A glutamate sits on one helix of our target, an HTH TetR-type domain-containing protein from Actinomycetes, placing a negative charge beside a nonpolar patch of valine and alanines. Facing it is a 76-residue minibinder. Every structure here is predicted, and every outcome comes from comparing computed interfaces rather than from measurement.

Here is the target: MSTDSIQGQTPRLRHRVTDAVVAAVLEELAEAGYGALTMESVARRAGASKATLYRRWGAKEEMVLDAVASVSQPPESSGDATDVRSAIVEILAGVAAWLGDPMIRRILPDLLAEGLRSEAMGRALTAHIGEPRRSAVERALEGARRTGEVRPDVHLELLLDLTAAPIYWRISGLRSEVDEEYLAELADLIHRYVAPSP

Here is the starting binder: GKLSEEEKEEIERAAREYVEELRKRLSEEELRGILNSNEFIKAGREAYRRLARKNPSVDYADAYVYFYFAVKRRIE

Folding the sequences together gives this model.
């Protein structure tokens, strides 16, 4: 583990500090929760200085959500899918993998609740998680819109919710599991929703 | 349709081989992230293609989702 300053570092050394901080944030969140996490405790675990963390992220909220978002990236090759059904399945599996990760499952509900109490956290959640996922879904389906595989009048906000909310509710709301049948049927439901009428 | 037992067995074999290959080059931390990665999407597409070459009526969602859970079970 490296404790180098970000200023004046080579790109390789800077990347190692970033990786260590991300791991430390996720571990602190899982062990102690958002409320107990401090810039000092993260710095200590990551082997970095508190000053380095403030210089890089500015605030606890930004550091935390940057770290969480780094493990929640949607598939970048979504546009490679051969059809809309394939894209939907791949999106849902990625969401299930992310939300079902034991660390994320433990920490994300806490962060979402904090977003209801803090406008700054709420904005950070939107910027670091919400908007990137919206963009990824829009990119994944853009080709299908052009080929007519997706109805032009699809309610985009509902579609975005359908790709995440049922899985989130199963895993975090009900503390249940998403199994093979659930995921396949959800994909079929969403596909039927976006497909043109016969 | 639903996957036949033979098709399920073929996907189980593909998942086992895939995870064995991953363990040769990935740490346990890296393995935990594989299911939410572009590499995994490519592997799932390939698992489907192998079945589809033998049976073109194989459903993509069934094959991809089955492969997903077969890999997930082996990563633990």
């Amino acid at each position: 583990m490296s404790t180098d300053s970000i200023q004046g570092q080579t790109p390789r050394l800077r990347h190692r500090v970033t990786d260590a901080v991300v791991a430390a944030v996720l571990e602190e969140l899982a062990e102690a929760g958002y409320g107990a996490l401090t810039m000092e405790s993260v710095a200590r675990r990551a082997g970095a200085s508190k000053a380095t963390l403030y210089r890089r992220w500015g605030a606890k909220e930004e550091m935390v959500l940057d770290a969480v978002a780094s493990v929640s990236q949607p598939p970048e090759s979504s546009g490679d899918a051969t059809d809309v059904r394939s894209a939907i399945v791949e999106i849902l599996a990625g969401v299930a993998a992310w939300l079902g990760d034991p660390m994320i499952r433990r920490i994300l509900p806490d962060l979402l609740a904090e977003g209801l109490r803090s406008e700054a956290m709420g904005r950070a959640l939107t910027a670091h998680i919400g908007e990137p996922r919206r963009s990824a879904v829009e990119r994944a389906l853009e080709g299908a819109r052009r080929t007519g595989e997706v109805r032009p009048d699809v309610h985009l906000e509902l579609l975005l919710d359908l790709t995440a909310a049922p899985i989130y509710w199963r895993i975090s709301g009900l503390r249940s599991e998403v199994d093979e049948e659930y995921l396949a049927e959800l994909a079929d439901l969403i596909h039927r929703y976006v497909a043109p009428s016969p | 349709g639903k996957l036949s037992e033979e098709e399920k067995e073929e996907i189980e074999r593909a998942a086992r081989e895939y995870v064995e290959e991953l363990r040769k080059r990935l740490s346990e931390e890296e393995l935990r992230g594989i299911l939410n990665s572009n590499e995994f999407i490519k592997a799932g597409r390939e698992a489907y293609r192998r079945l589809a070459r033998k049976n073109p009526s194989v459903d993509y969602a069934d094959a991809y989702v089955y492969f997903y859970f077969a890999v997930k079970r082996r990563i633990e």

That glutamate is the target's E90. The binder approaches it with helix 3, carrying N38, I41 and R45, and helix 4, carrying a run of aromatic residues. All mutations are in the binder, and each design is built on the best so far, which we call the template.

Does Y to W at position 64, with Y to L at position 68, cost us anything in binding? Yes, predicted binding falls sharply. On helix 4, Y64 rests against the target's V89, E90 and A93, while Y68 covers A93 and A97 and hydrogen bonds to the A97 backbone. The variant has no reliable placement. Tryptophan may be too bulky, or leucine a poor substitute for a flat ring.

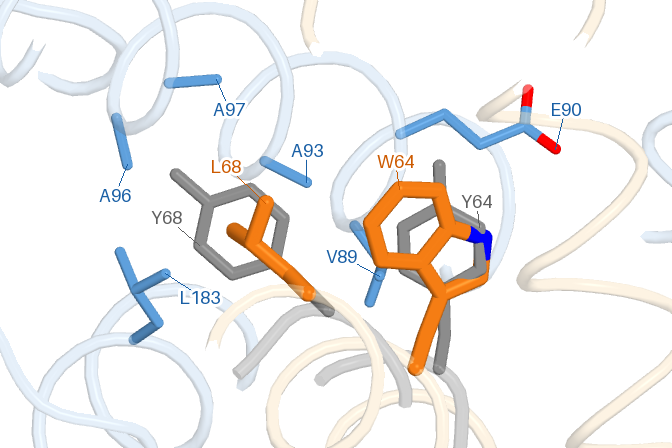
Y to W at position 64 and Y to L at position 68, with old side chains gray, new ones orange, and target residues including V89, A93 and A97 blue. Throughout, dashed lines are the polar contacts of just the one model drawn; the description keeps to bonds found in a majority of the models.

With R to I at position 45 and F to I at position 69, does binding drop? Yes, it is predicted to drop steeply, leaving no convincing complex. R45 forms a salt bridge with the target's E90, and F69, on helix 4, lies against the target's V178, D179, E180 and L183. Isoleucine supplies neither the charge nor the broad ring, and either loss could matter.

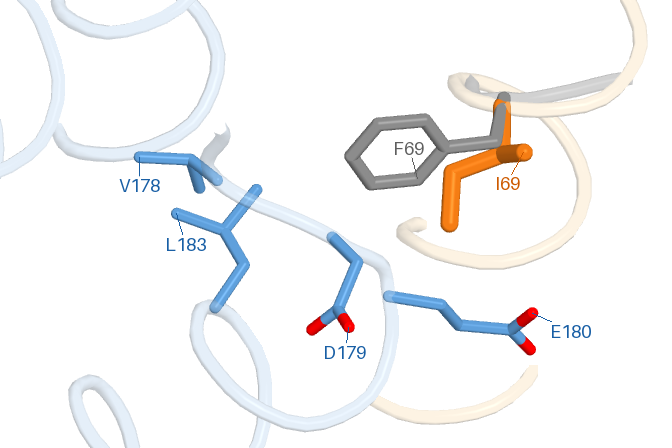
F to I at position 69, overlaid on the template's pose beside target V178, E180 and L183.

Do Y to D at position 64, Y to M at position 66 and F to L at position 69 raise, lower or preserve binding? They lower predicted binding greatly, and the docking becomes uncertain. Helix 4 gives up three rings, including Y66, which leans on the target's E180. Aspartate might also be repelled by the target's E90.

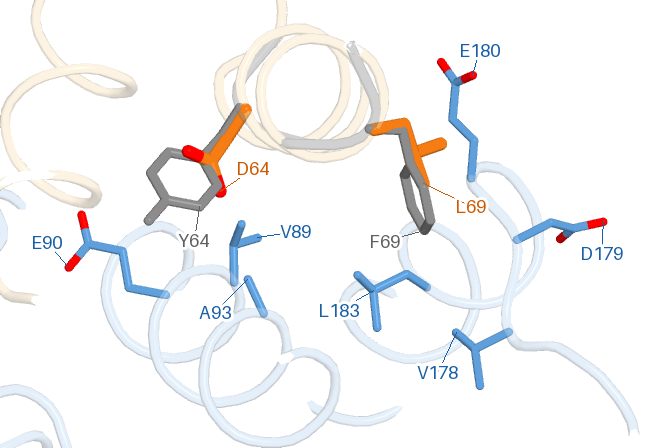
F to L at position 69 and Y to D at position 64, overlaid on the template's pose near target E90 and L183.

Is there a price for N to I at position 36 with R to H at position 45? Yes, a large one in modelled binding. The binder's loop residue N36 only grazes the target around S72, Q73 and W98. Histidine is shorter than arginine and mostly neutral, so it probably cannot keep the salt bridge, though we have no dependable structure to check.

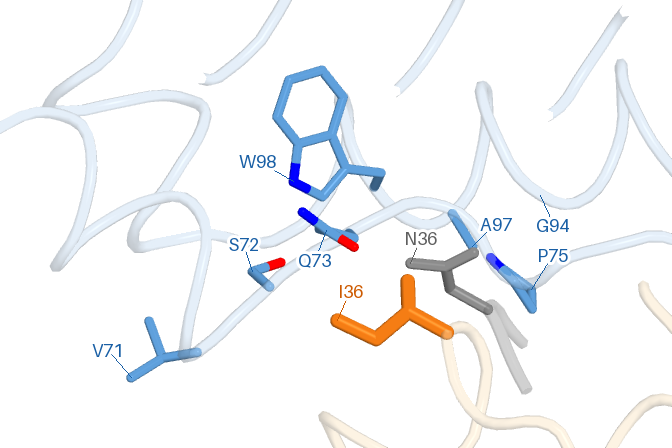
N to I at position 36, near target S72, Q73 and W98.

Take L to Y at position 35, Y to F at position 60 and Y to M at position 66: does binding fall? Yes, the prediction falls a long way, with no settled arrangement. L35, in a loop, just brushes the target's A97. Y60, on helix 4, contacts the target's S86 and V89 and hydrogen bonds to E90. Phenylalanine lacks the hydroxyl for that bond, but the other mutations may contribute too.

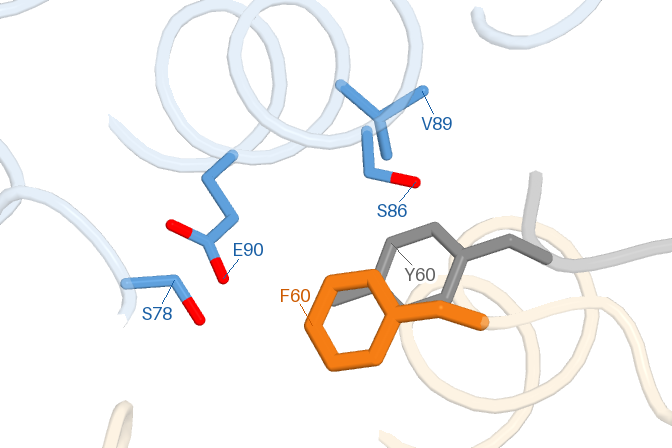
Y to F at position 60, beside target S86, V89 and E90.

Which way does binding move with Y to R at both positions 60 and 64? Far down, by prediction. Arginines near the target's E90 sound attractive, yet the binder finds no clear seat. Both tyrosines also touch the target's V89, and flexible, charged side chains plausibly cover that nonpolar surface poorly.

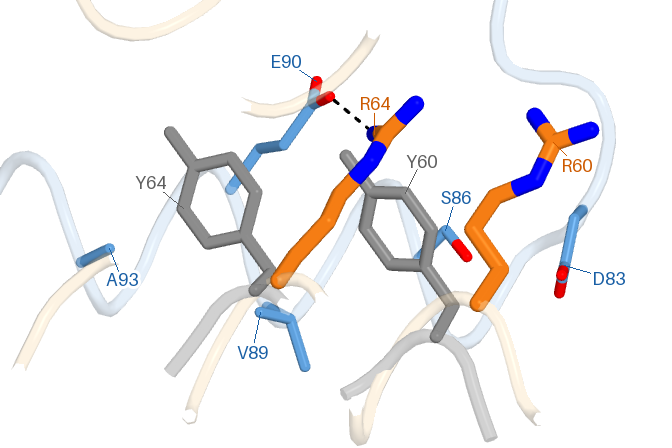
Y to R at positions 60 and 64, near target S86, V89 and E90.

Do we lose anything through A to V at position 63, Y to A at position 64 and V to I at position 65? Yes, much of the expected binding, along with any trustworthy pose. Within helix 4, A63 has no consistent partner, while V65 meets the target's E180 and L183. Removing the Y64 ring could leave a gap, and the enlarged neighbours could add crowding.

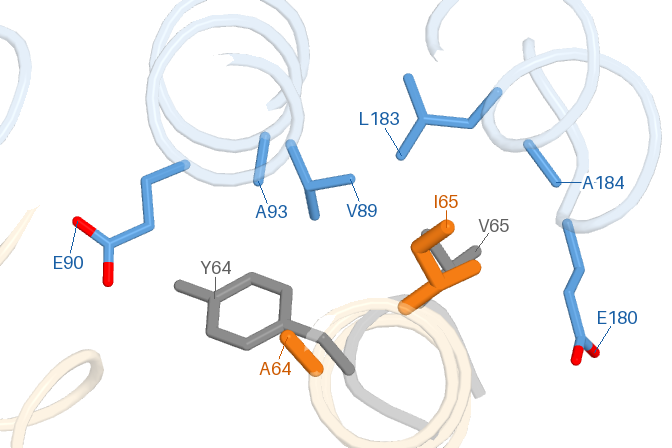
V to I at position 65 and Y to A at position 64, with target V89, E180 and L183.

Does binding drop with L to Y at position 35, Y to W at position 64 and F to Y at position 69? Yes, computed binding drops heavily. All three side chains grow, and their new contacts cannot be assigned. A second setback involving W64 suggests, without proving, that the surface at target V89 and A93 suits a single ring.

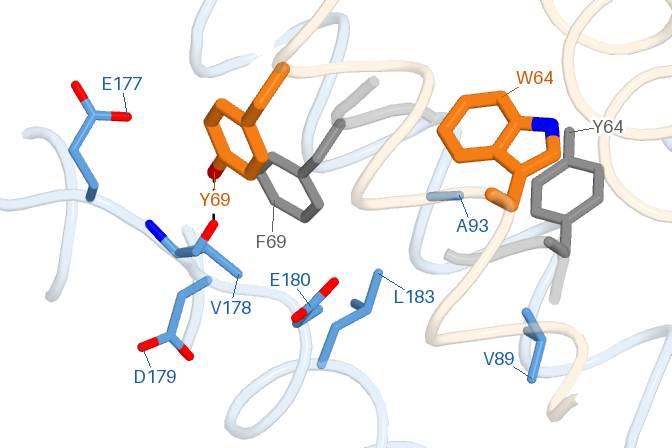
F to Y at position 69 and Y to W at position 64, near target V89, A93, V178 and L183.

Do D to Y at position 59, Y to S at position 60 and A to W at position 61 strengthen, weaken or preserve binding? They weaken it severely in the prediction, and placement becomes doubtful. Loop residue D59 pairs with the target's R85, a salt bridge tyrosine cannot make. Serine removes the Y60 ring, while tryptophan adds bulk where A61 skims the target's R85 and V89.

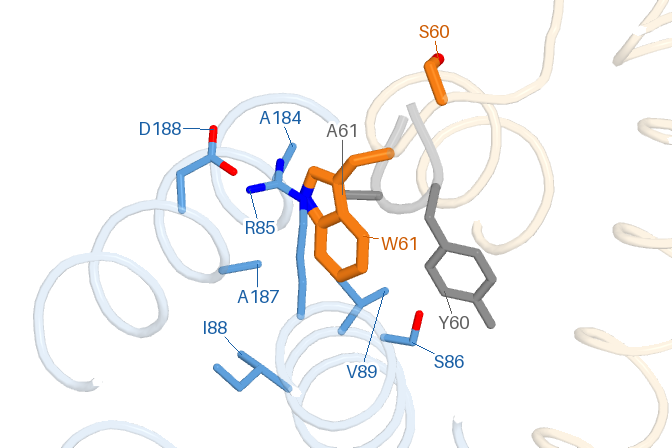
A to W at position 61 and Y to S at position 60, overlaid on the template's pose by target R85, S86 and V89.

Does L to V at position 35 with R to E at position 45 cost us binding? Yes, the predicted loss is large, and no firm complex emerges. Valine shortens a marginal contact residue. Glutamate reverses the charge facing the target's E90, with its D80 nearby, so repulsion is a reasonable suspect.

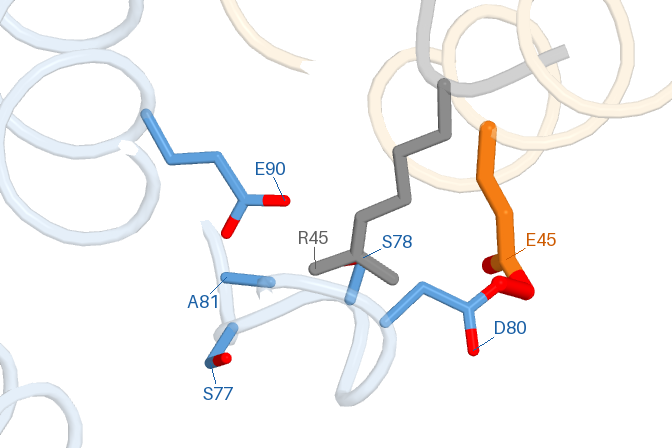
R to E at position 45, near target S78, D80 and E90.

Consider L to Y at position 35, N to T at position 36 and I to Y at position 41: does binding decline? Yes, modelled binding declines drastically. I41 fits against the target's P75 and E90, where tyrosine may be too large. With the new geometry unresolved, we cannot separate that from the two loop mutations.

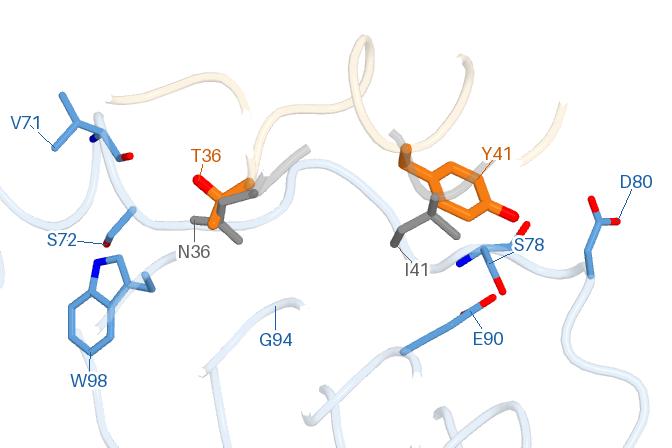
N to T at position 36 and I to Y at position 41, with target S72, E90 and W98.

Where do R to L at position 45 and F to D at position 69 take binding? Much lower, as computed, with no credible docking. Leucine cannot form the R45 salt bridge, and aspartate replaces a packing ring with a negative charge beside the target's acidic D179 and E180. Both look like chemical mismatches.

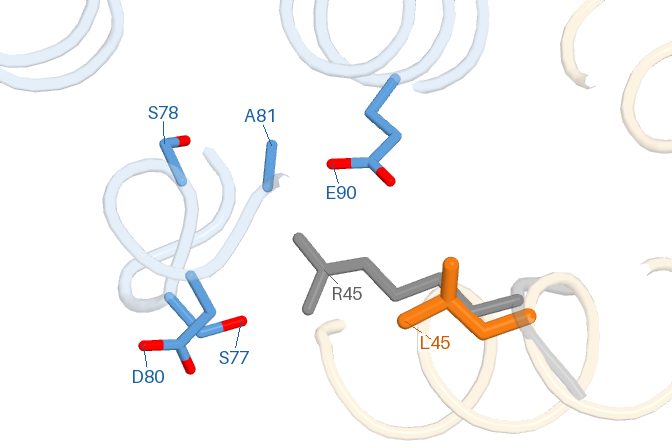
R to L at position 45, overlaid on the template's pose near target D80 and E90.

Do we pay for N to V at position 38 with A to L at position 61? Yes, dearly in predicted binding, and the binder's position becomes unclear. N38 touches the target's P75 and E76 and hydrogen bonds to the E76 backbone, which a valine side chain cannot do. Leucine might also crowd the target's R85 and V89.

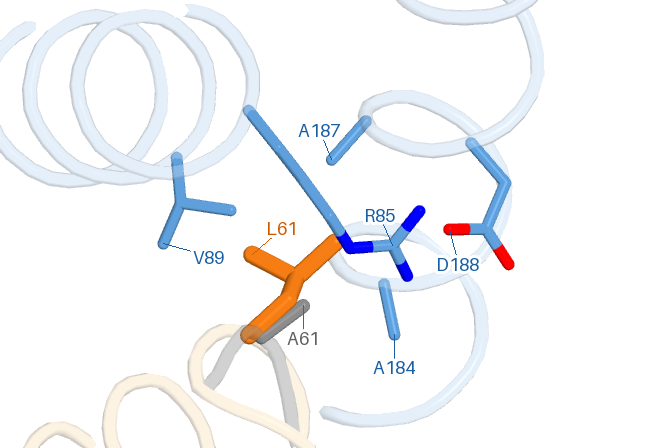
A to L at position 61, overlaid on the template's pose beside target R85 and V89.

With I to V at position 41, R to K at position 45 and Y to E at position 68, does binding drop? Yes, it is expected to plunge, and no reliable interface remains. The first two mutations keep their chemistry but shorten their reach. The third puts a charge where a ring covers the target's A93 and A97, perhaps the harshest change.

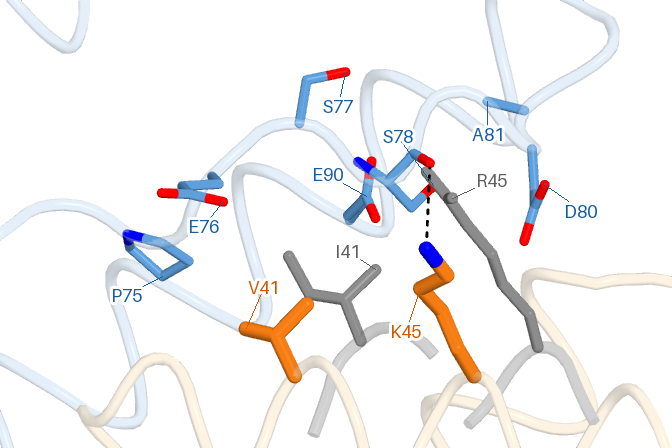
R to K at position 45 and I to V at position 41, near target P75, D80 and E90.

Do Y to F at position 68 and F to Y at position 69 raise, lower or preserve binding? They raise predicted binding, and both enter the template. F68 still covers the target's A93 and A97 without the backbone hydrogen bond, so that bond appears dispensable. Y69 keeps contact with the target's D179, E180 and L183 and adds a hydrogen bond to the V178 backbone. The hydroxyl may be more useful here, though neither mutation is tested alone. The earlier setback involving Y69 now seems more likely to reflect its companions.

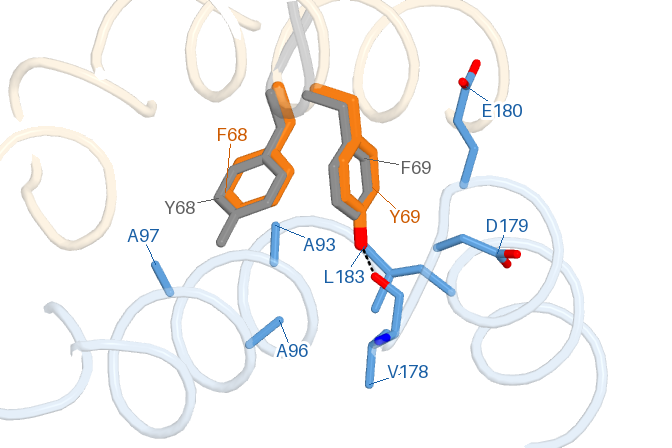
F to Y at position 69 and Y to F at position 68, with target A93, A97, V178 and L183.

Does Y to V at position 64 with Y to H at position 69 cost anything? Yes, modelled binding falls far below the new template's, without a definite pose. Valine probably covers less of the target's V89 and E90 than Y64 does, and histidine may not reach the target's V178 backbone.

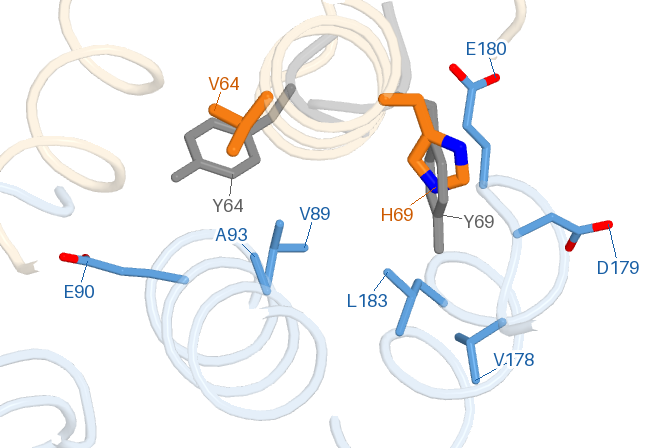
Y to H at position 69 and Y to V at position 64, near target V89, E90 and V178.

Does binding fall with S to L at position 37 and R to M at position 45? Yes, by a wide predicted margin, leaving the new contacts uncertain. Loop residue S37 lightly touches the target's P75. In this template R45 bridges to both D80 and E90 of the target, and methionine offers length without the charge those acids presumably favor.

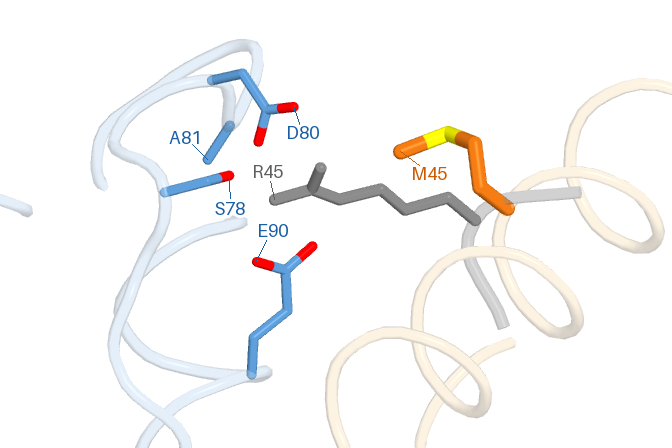
R to M at position 45, overlaid on the template's pose beside target D80 and E90.

Which way does binding move with G to R at position 33, I to L at position 41 and D to E at position 59? Up, by prediction, and all three join the template. On helix 2, G33 has no steady partner, whereas R33 forms a salt bridge with the target's D101. L41 retains the contacts with target P75 and E90, and E59 retains the bridge to target R85. Nearby, the binder's A61 now touches R85 and its D62 bridges to it, while its V65 gains the contact with target V89 that Y64 loses. The added charge pairs may explain the gain, but no single mutation can take the credit.

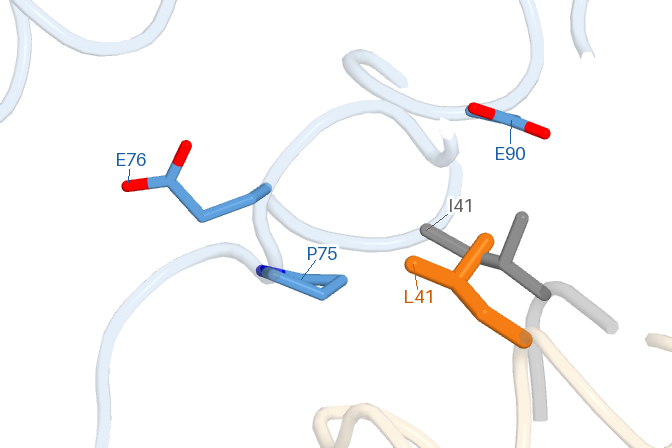
I to L at position 41, beside target P75, E76 and E90.

This design is the best overall, carrying R33, L41, E59, F68 and Y69, and it is predicted to bind better than the start. Its sequence is: GKLSEEEKEEIERAAREYVEELRKRLSEEELRRILNSNEFLKAGREAYRRLARKNPSVEYADAYVYFFYAVKRRIE

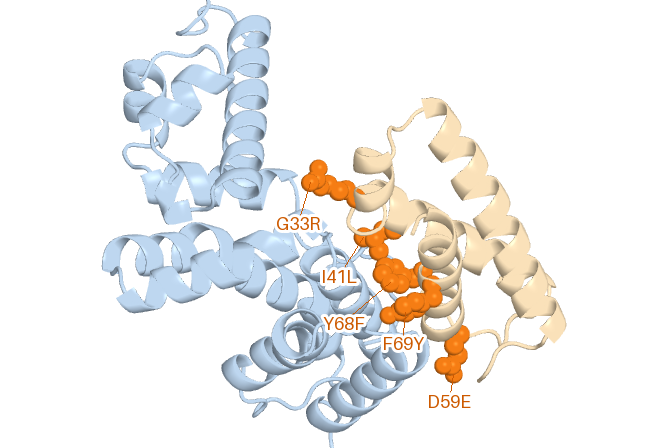
The whole final complex, with the target pale blue, the binder pale orange and side chains that differ from the start as orange spheres.

So what does this target want from a binder? Since mutations always come in groups, each preference is an inference. The predictions favor an aromatic face on helix 4: Y60 hydrogen bonding to target E90, Y64 lying against that glutamate, F68 over target A93 and A97, and Y69 reaching the backbone of target V178 and D179. Modest aliphatic side chains complete the packing, with L41 at target P75 and V65 at target V89 and L183.

Around that core, they favor complementary charges: binder R33 and K72 opposite target D101 and E177, and binder E59 and D62 opposite target R85. They also favor keeping R45, which in the final complex hydrogen bonds to target S78 and rests on D80. They argue against trading the helix 4 rings for small, aliphatic or charged residues, putting tryptophan at position 64, adding bulk at position 61, or pointing acids at the target's own.